Fitting a minibinder to a winged helix-turn-helix domain

How can a helical binder cover a patch of leucines and aromatic rings while also satisfying the charged and polar groups around it? Burying nonpolar surface is favorable, but burying a polar group without a partner has a cost. This is the problem posed by our target, a winged helix-turn-helix domain-containing protein from Bacteroidota. All structures and binding outcomes here come from computer prediction, with no experimental measurement behind them.

Target sequence: MNLTLRAYQILVKLLEQKGEFVSKQVLVTEIWGGSFDFNTNTIEVYISFIRNKLDKPFGKNTIKTKVGYGYYIDFN

Starting binder, 87 residues: SIDEKEEILKQVKQRVKKAKELKDNEGKIILEILFSILIIFIDEFDDDEDDDDDDDEKKRRKSLKRQAKELKKEVKKIIKEYSKSSQ

Predicted structure:
């Protein structure tokens, strides 16, 4: 629905962790409040949306995936 | 909702100020991400709007889009200042 809000919240959470990975479950809990929320599949849709808007047009790789663990922003 | 969009822009403004104060490569990366968020934010106004909104919401939406465009221009200028530092 409001993709900008969710994309913003995801990016801010990853930025706050200063390059450390953030699990899919932490992202869901922090952004959707831990009540009746979507699981890992919902996050992957938003990550793909962010990549399509931020990375692909500019040849960047802003959000990185650590398979089995979560996502992070690499400041290096 | 328009209320959520207004809060997002307020928070982006605050984060731009904080990132500008860092004056290092991390600050630049944060500003570039915020610039991209503003692009997405502005595009969302163009996709699907005005179907359910009353006249007051339409005015708020138009003003908010203009504010986002102005902030995007400001962020671009700040990023150029970082490039002047050659780091």
């Amino acid at each position: 629905m409001n993709l900008t809000l969710r994309a913003y919240q995801i990016l801010v959470k990853l930025l706050e962790q200063k390059g450390e990975f953030v699990s899919k479950q932490v992202l869901v809990t922090e952004i959707w409040g831990g009540s009746f929320d979507f699981n890992t599949n919902t996050i992957e849709v938003y990550i793909s949306f962010i990549r399509n808007k931020l990375d692909k047009p500019f040849g960047k790789n802003t959000i990185k995936t650590k398979v089995g663990y979560g996502y992070y922003i690499d400041f290096n | 909702s328009i209320d959520e969009k207004e809060e997002i822009l307020k928070q982006v403004k605050q984060r731009v100020k904080k990132a500008k104060e860092l004056k290092d490569n991390e600050g630049k990366i944060i500003l570039e991400i915020l610039f991209s968020i503003l692009i997405i934010f502005i595009d969302e106004f163009d996709d699907d709007e005005d179907d359910d909104d009353d006249d007051d919401e339409k005015k708020r939406r138009k003003s908010l889009k203009r504010q986002a465009k102005e902030l995007k221009k400001e962020v671009k200028k700040i990023i150029k200042e970082y490039s002047k530092s050659s780091q």

The binder meets the target with its first two helices. Helix 1 lies against target L5, Y8 and V12, while helix 2 runs from target F75, past L11 and L54, to T4. Substitutions are always in the binder. Each mutant is built on and compared with the working design, the best one so far.

The first mutant combines I to V at position 8, R to A at 15 and E to D at 44, and it ranks lower. Binder I8 had rested on target L5 and Y8, R15 had bonded to target Y8 and E16, and E44 had hydrogen-bonded to target T4. All three replacements are shorter and may fall short of these partners, but the mutant cannot be placed reliably on the target. The starting sequence remains the working design.

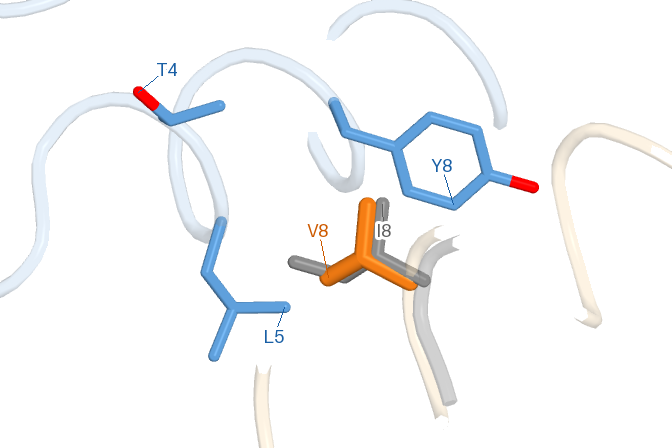
I to V at position 8 near target T4, L5 and Y8, with the old side chain gray, the new one orange and target residues blue. Throughout, dashed lines are the polar contacts of just the one model drawn; only those that persist from model to model count as bonds in the text.

Changing E to I at position 26, I to R at 37 and E to H at 44, all in helix 2, is expected to reduce affinity sharply. No dependable pose emerges, and the mutant is dropped. Binder I37 had nestled against target Y8 and L11, where a charge would plausibly be costly. Disturbing binder E26 beside target F75, or the E44 bond to target T4, could also contribute.

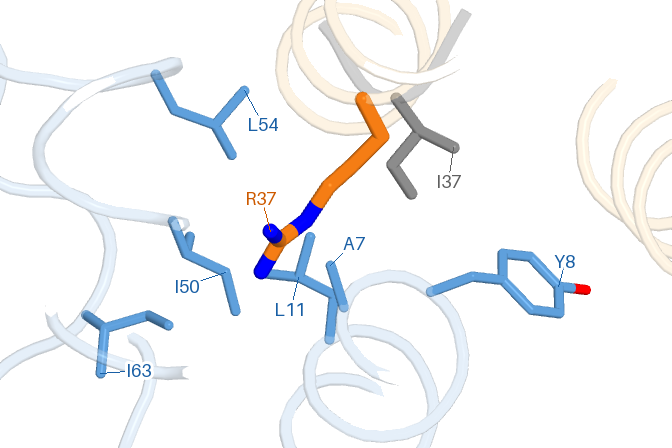
I to R at position 37, overlaid on the earlier pose, near target Y8, L11 and L54.

With E to R at position 32 alone, predicted binding is improved. The glutamate only grazed target K60, whereas the arginine lies along target F58 and K60 and hydrogen-bonds to T62. Its longer chain and hydrogen-bond donors probably suit this partly aromatic, partly polar edge. Elsewhere, binder N25 gains a bond to the target F75 backbone, although binder R15 loses its salt bridge. This becomes the working design.

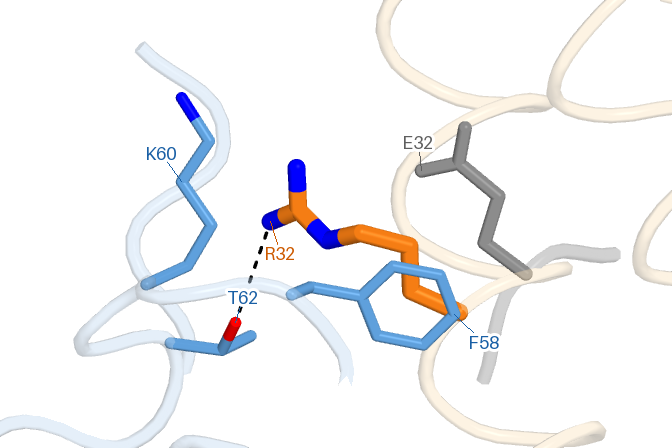
E to R at position 32, with target F58, K60 and T62.

Pairing E to F at position 4 with I to H at 40 gives a large predicted loss. Binder E4 had hydrogen-bonded to target N2, which phenylalanine's side chain cannot do. Binder I40 had sat among target L3, T4, F49 and K53, a pocket that may be unsuited to a polar ring. With no trustworthy pose, either explanation is possible, and neither substitution is kept.

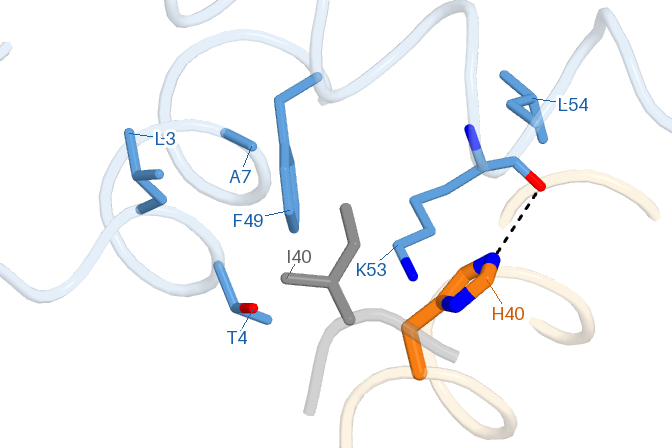
I to H at position 40, with target L3, T4, F49 and K53.

Predicted binding is essentially unchanged by E to R at position 26, F to Y at 35 and F to Y at 41. Binder R26 gives up a salt bridge to target K18 but still touches F75. Binder Y35 keeps target F58 while losing P57, and Y41 stays on target T4. These sites seem to have room for a hydroxyl, and the salt bridge looks dispensable. The working design stands.

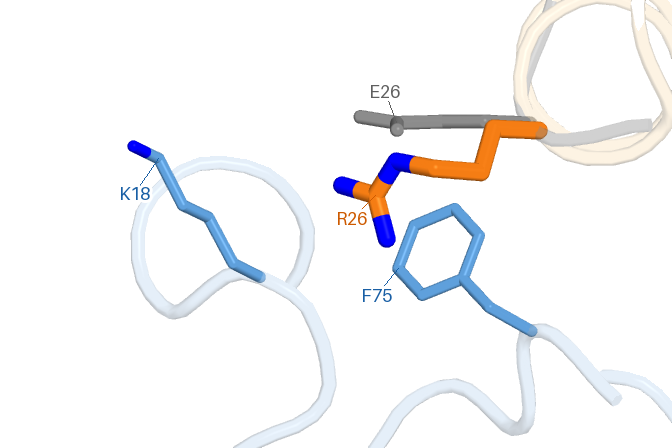
E to R at position 26, with target K18 and F75.

A mutant with V to M at position 12 and I to N at 33 ranks about level. Binder M12 stays on target Y8 and adds a hydrogen bond through its backbone. Binder I33 had touched target L11, L15, T62 and I73, but asparagine retains only L15. The pose shifts, restoring the binder R15 salt bridge while breaking the bonds from binder Q11 and R15 to target Y8. Gains and losses may cancel, and nothing is carried forward.

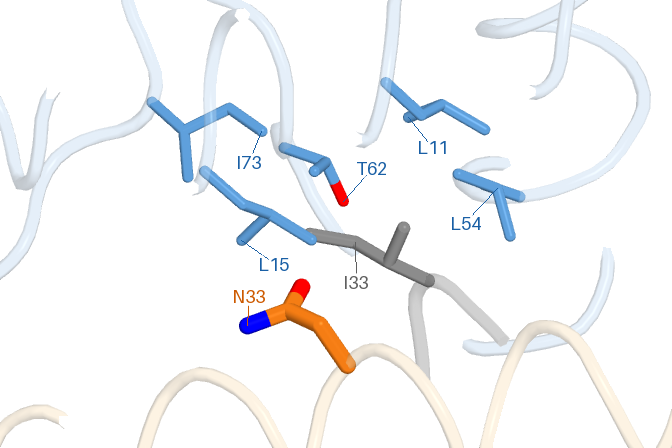
I to N at position 33, with target L11, L15, T62 and I73.

Next come I to A at position 33 and S to A at 36, which together are expected to enhance affinity. Binder A33 touches only target L11 and L15. Binder A36 remains against target K53 and L54 without serine's hydrogen bond to the K53 backbone, and binder I37 now reaches target A7. Alanine favors helices, and its small size may let this one seat more comfortably. Both substitutions enter the working design, with their separate contributions unknown.

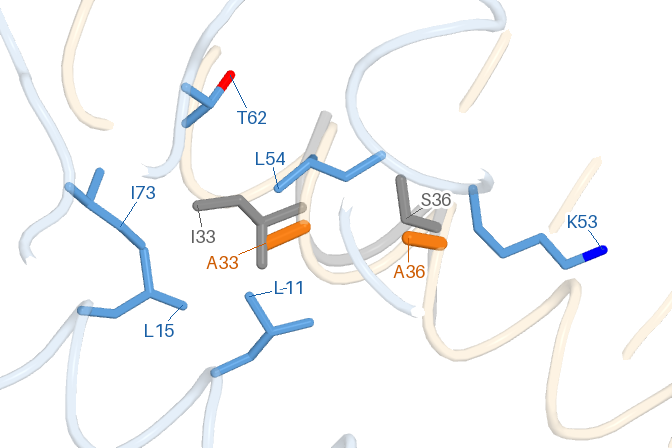
I to A at position 33 and S to A at 36, with target L11, L15, K53 and L54.

The mutant carrying R to V at position 15 and E to L at 26 is predicted to bind much worse. It lacks a reliable pose and is discarded. Binder R15 had lain across target Y8 and V12 and hydrogen-bonded to Y8, while E26 had paired with target K18. Since that pairing was given up earlier at little apparent cost, losing R15 is the likelier cause, although leucine at 26 may bring its own penalty.

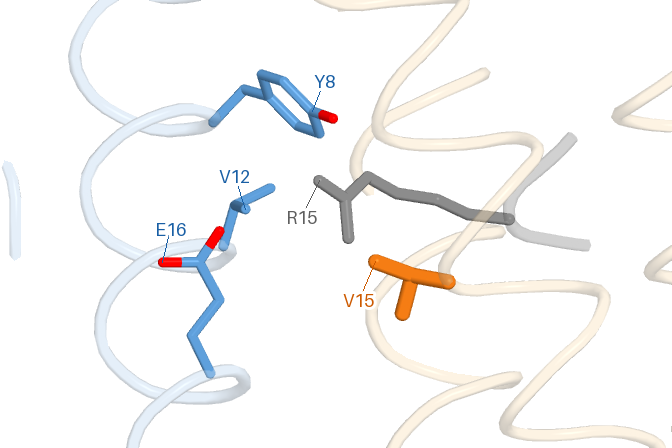
R to V at position 15, with target Y8, V12 and E16.

Introducing R to F at position 15, I to Y at 40 and D to Y at 48 ranks far lower. Again the binder's placement is uncertain. Phenylalanine cannot replace the R15 hydrogen bond to target Y8, and tyrosine may overfill the pocket by target F49 that held I40. Binder D48 had no consistent partner. Suspicion falls on positions 15 and 40, and the working design is retained.

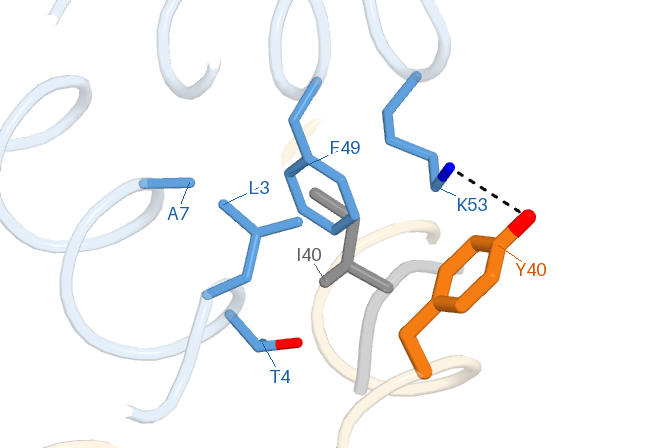
I to Y at position 40, with target L3, T4, F49 and K53.

E to R at position 26 returns alongside I to T at 30, leaving predicted binding about the same. Binder R26 puts a positive charge near target K18 yet holds on to F75. The smaller, more polar T30 hardly reaches target L15, which isoleucine had contacted. Neither the charge pairing nor the L15 contact appears decisive, and the mutant is set aside.

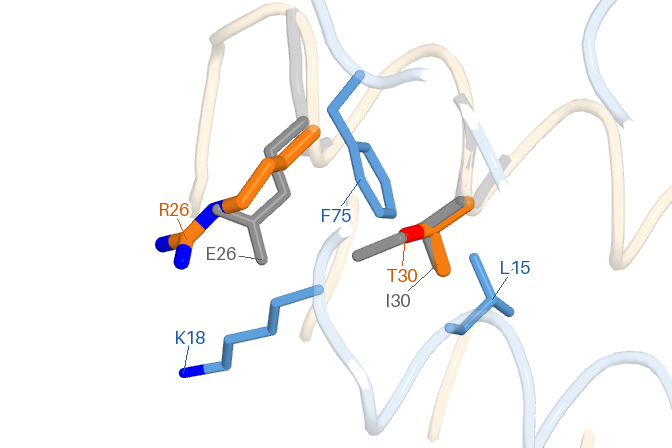
E to R at position 26 and I to T at 30, with target L15, K18 and F75.

Combining K to E at position 5, I to T at 30 and D to T at 53 yields a predicted gain. Binder E5 in helix 1 touches target M1, as lysine did. Binder T30 again only brushes target L15, and binder position 53, in a loop, has no lasting contact before or after. Binder F41 and F45 now reach target M1, while I8 leaves target T4. Better burial of M1 may help, but the contacts do not reveal which substitution is responsible. All three join the working design.

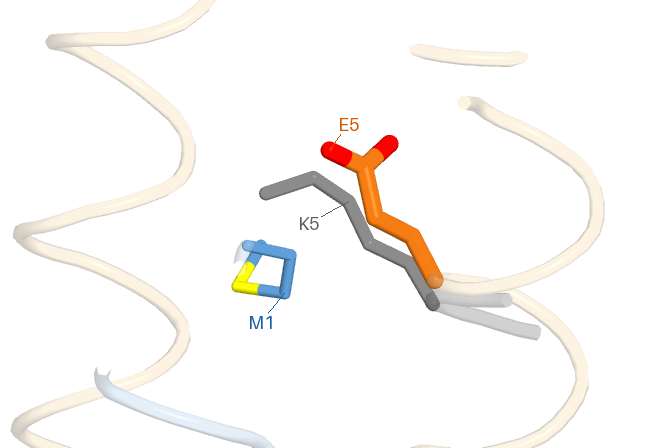
K to E at position 5, with target M1.

I to V at position 37 with F to Y at 41 makes no clear difference to predicted binding. The shorter V37 keeps target Y8 but loses A7 and L11, while Y41 preserves the contacts with target M1 and T4. Both replacements retain the character of the original, which may explain the tolerance. Neither is adopted here.

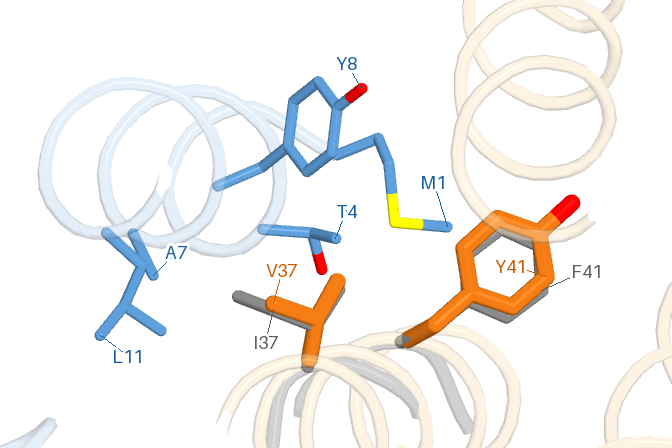
I to V at position 37 and F to Y at 41, with target M1, T4, A7, Y8 and L11.

Together, Q to M at position 11, R to G at 32 and A to V at 36 are expected to reduce affinity greatly. Binder M11 still touches target Y8 but loses glutamine's hydrogen bond. Glycine, a poor helix former, forfeits the R32 salt bridge to target D55, its bond to T62 and most of its packing. Binder V36 keeps alanine's neighbors, target K53 and L54. Given its earlier benefit, losing R32 probably accounts for much of the drop. The mutant is rejected.

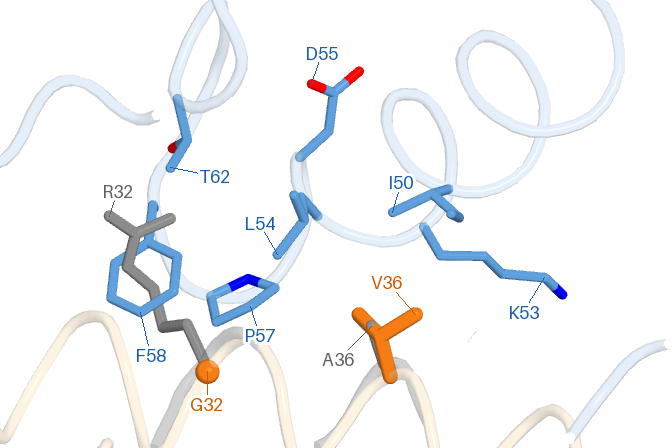
R to G at position 32 and A to V at 36, with target K53, L54, D55, F58 and T62.

On its own, F to L at position 45 ranks about the same. Leucine contacts target M1 as phenylalanine did, so a ring seems unnecessary here. Binder E44 and D48 lose hydrogen bonds to the backbone of target N2 and M1, respectively, with no evident cost. The working design keeps F45.

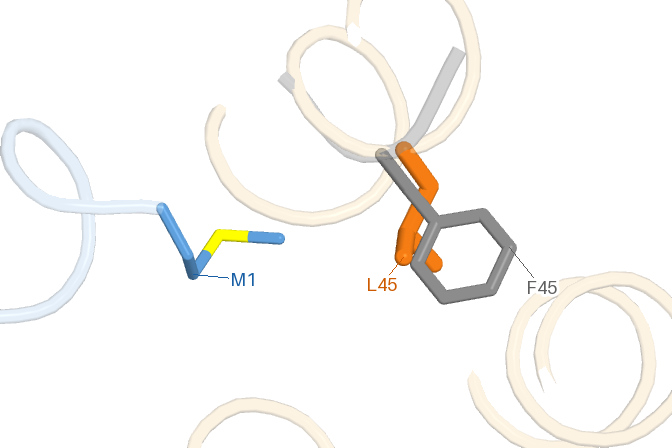
F to L at position 45, with target M1.

With I to M at position 29 and R to M at 32, predicted binding is reduced. Binder M29 keeps target F75 and adds T62. Binder M32 still lies on target F58, but loses K60 and cannot reproduce arginine's bonds to target D55 and T62. This suggests that position 32 needs a polar tip as well as length, though M29 may share the blame. Neither is kept.

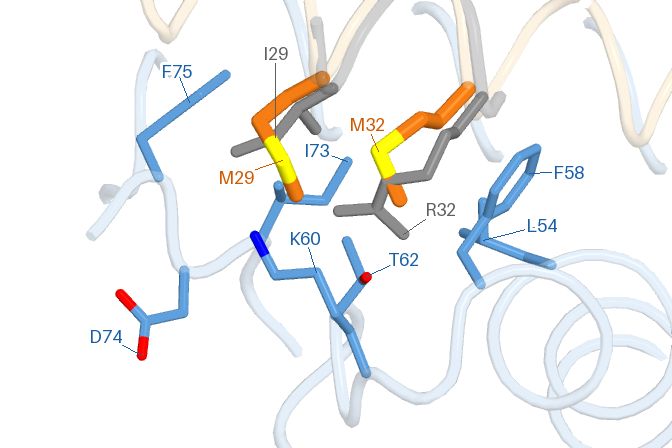
I to M at position 29 and R to M at 32, with target F58, K60, T62 and F75.

A mutant with L to M at position 34 and I to V at 37 is predicted to bind better. Binder L34 had no regular target partner, whereas the longer, flexible methionine reaches target Y8. Binder V37 again keeps Y8 and loses A7 and L11. Because V37 brought no gain when paired with Y41, M34 is the likelier source, although the two may cooperate. Both are kept.

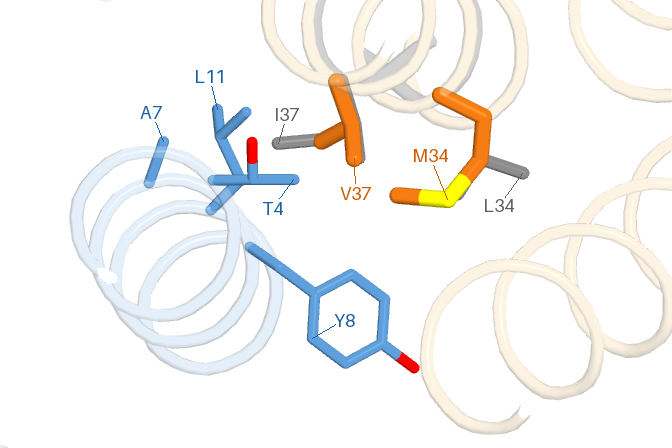
L to M at position 34 and I to V at 37, with target A7, Y8 and L11.

This design is the best overall, ranking far higher than the start, with a confidently predicted interface. Its new residues are E5, T30, R32, A33, M34, A36, V37 and T53.

Final binder: SIDEEEEILKQVKQRVKKAKELKDNEGKITLRAMFAVLIIFIDEFDDDEDDDTDDDEKKRRKSLKRQAKELKKEVKKIIKEYSKSSQ

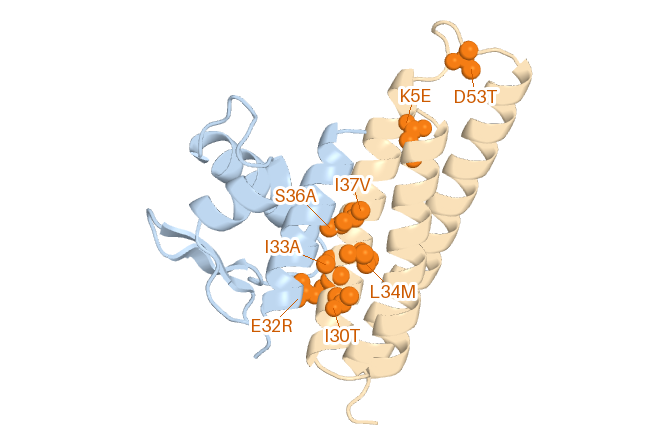
The final complex, with the target pale blue, the binder pale orange and side chains that differ from the start as orange spheres.

The predictions favor a binder that surrounds target Y8, with hydrogen bonds from Q11 and R15 and nonpolar packing from V12, M34 and valine or isoleucine at 37. They favor arginine at 32, facing target D55, F58 and T62, and alanines at 33 and 36, against target L11 and L54. Near the target's N-terminus, they favor I40 beside target F49, E44 bonding to target T4, and nonpolar cover for target M1 from positions 41 and 45.

Binder positions 26, 30, 35, 41 and 45 tolerate some variation. The changes to avoid are removing either arginine at 15 or 32, putting a charge at 37, placing a ring at 40 and replacing E44. Each warning comes from mutants with several substitutions, so the best-supported preference is arginine at 32, the only predicted gain obtained from a single substitution.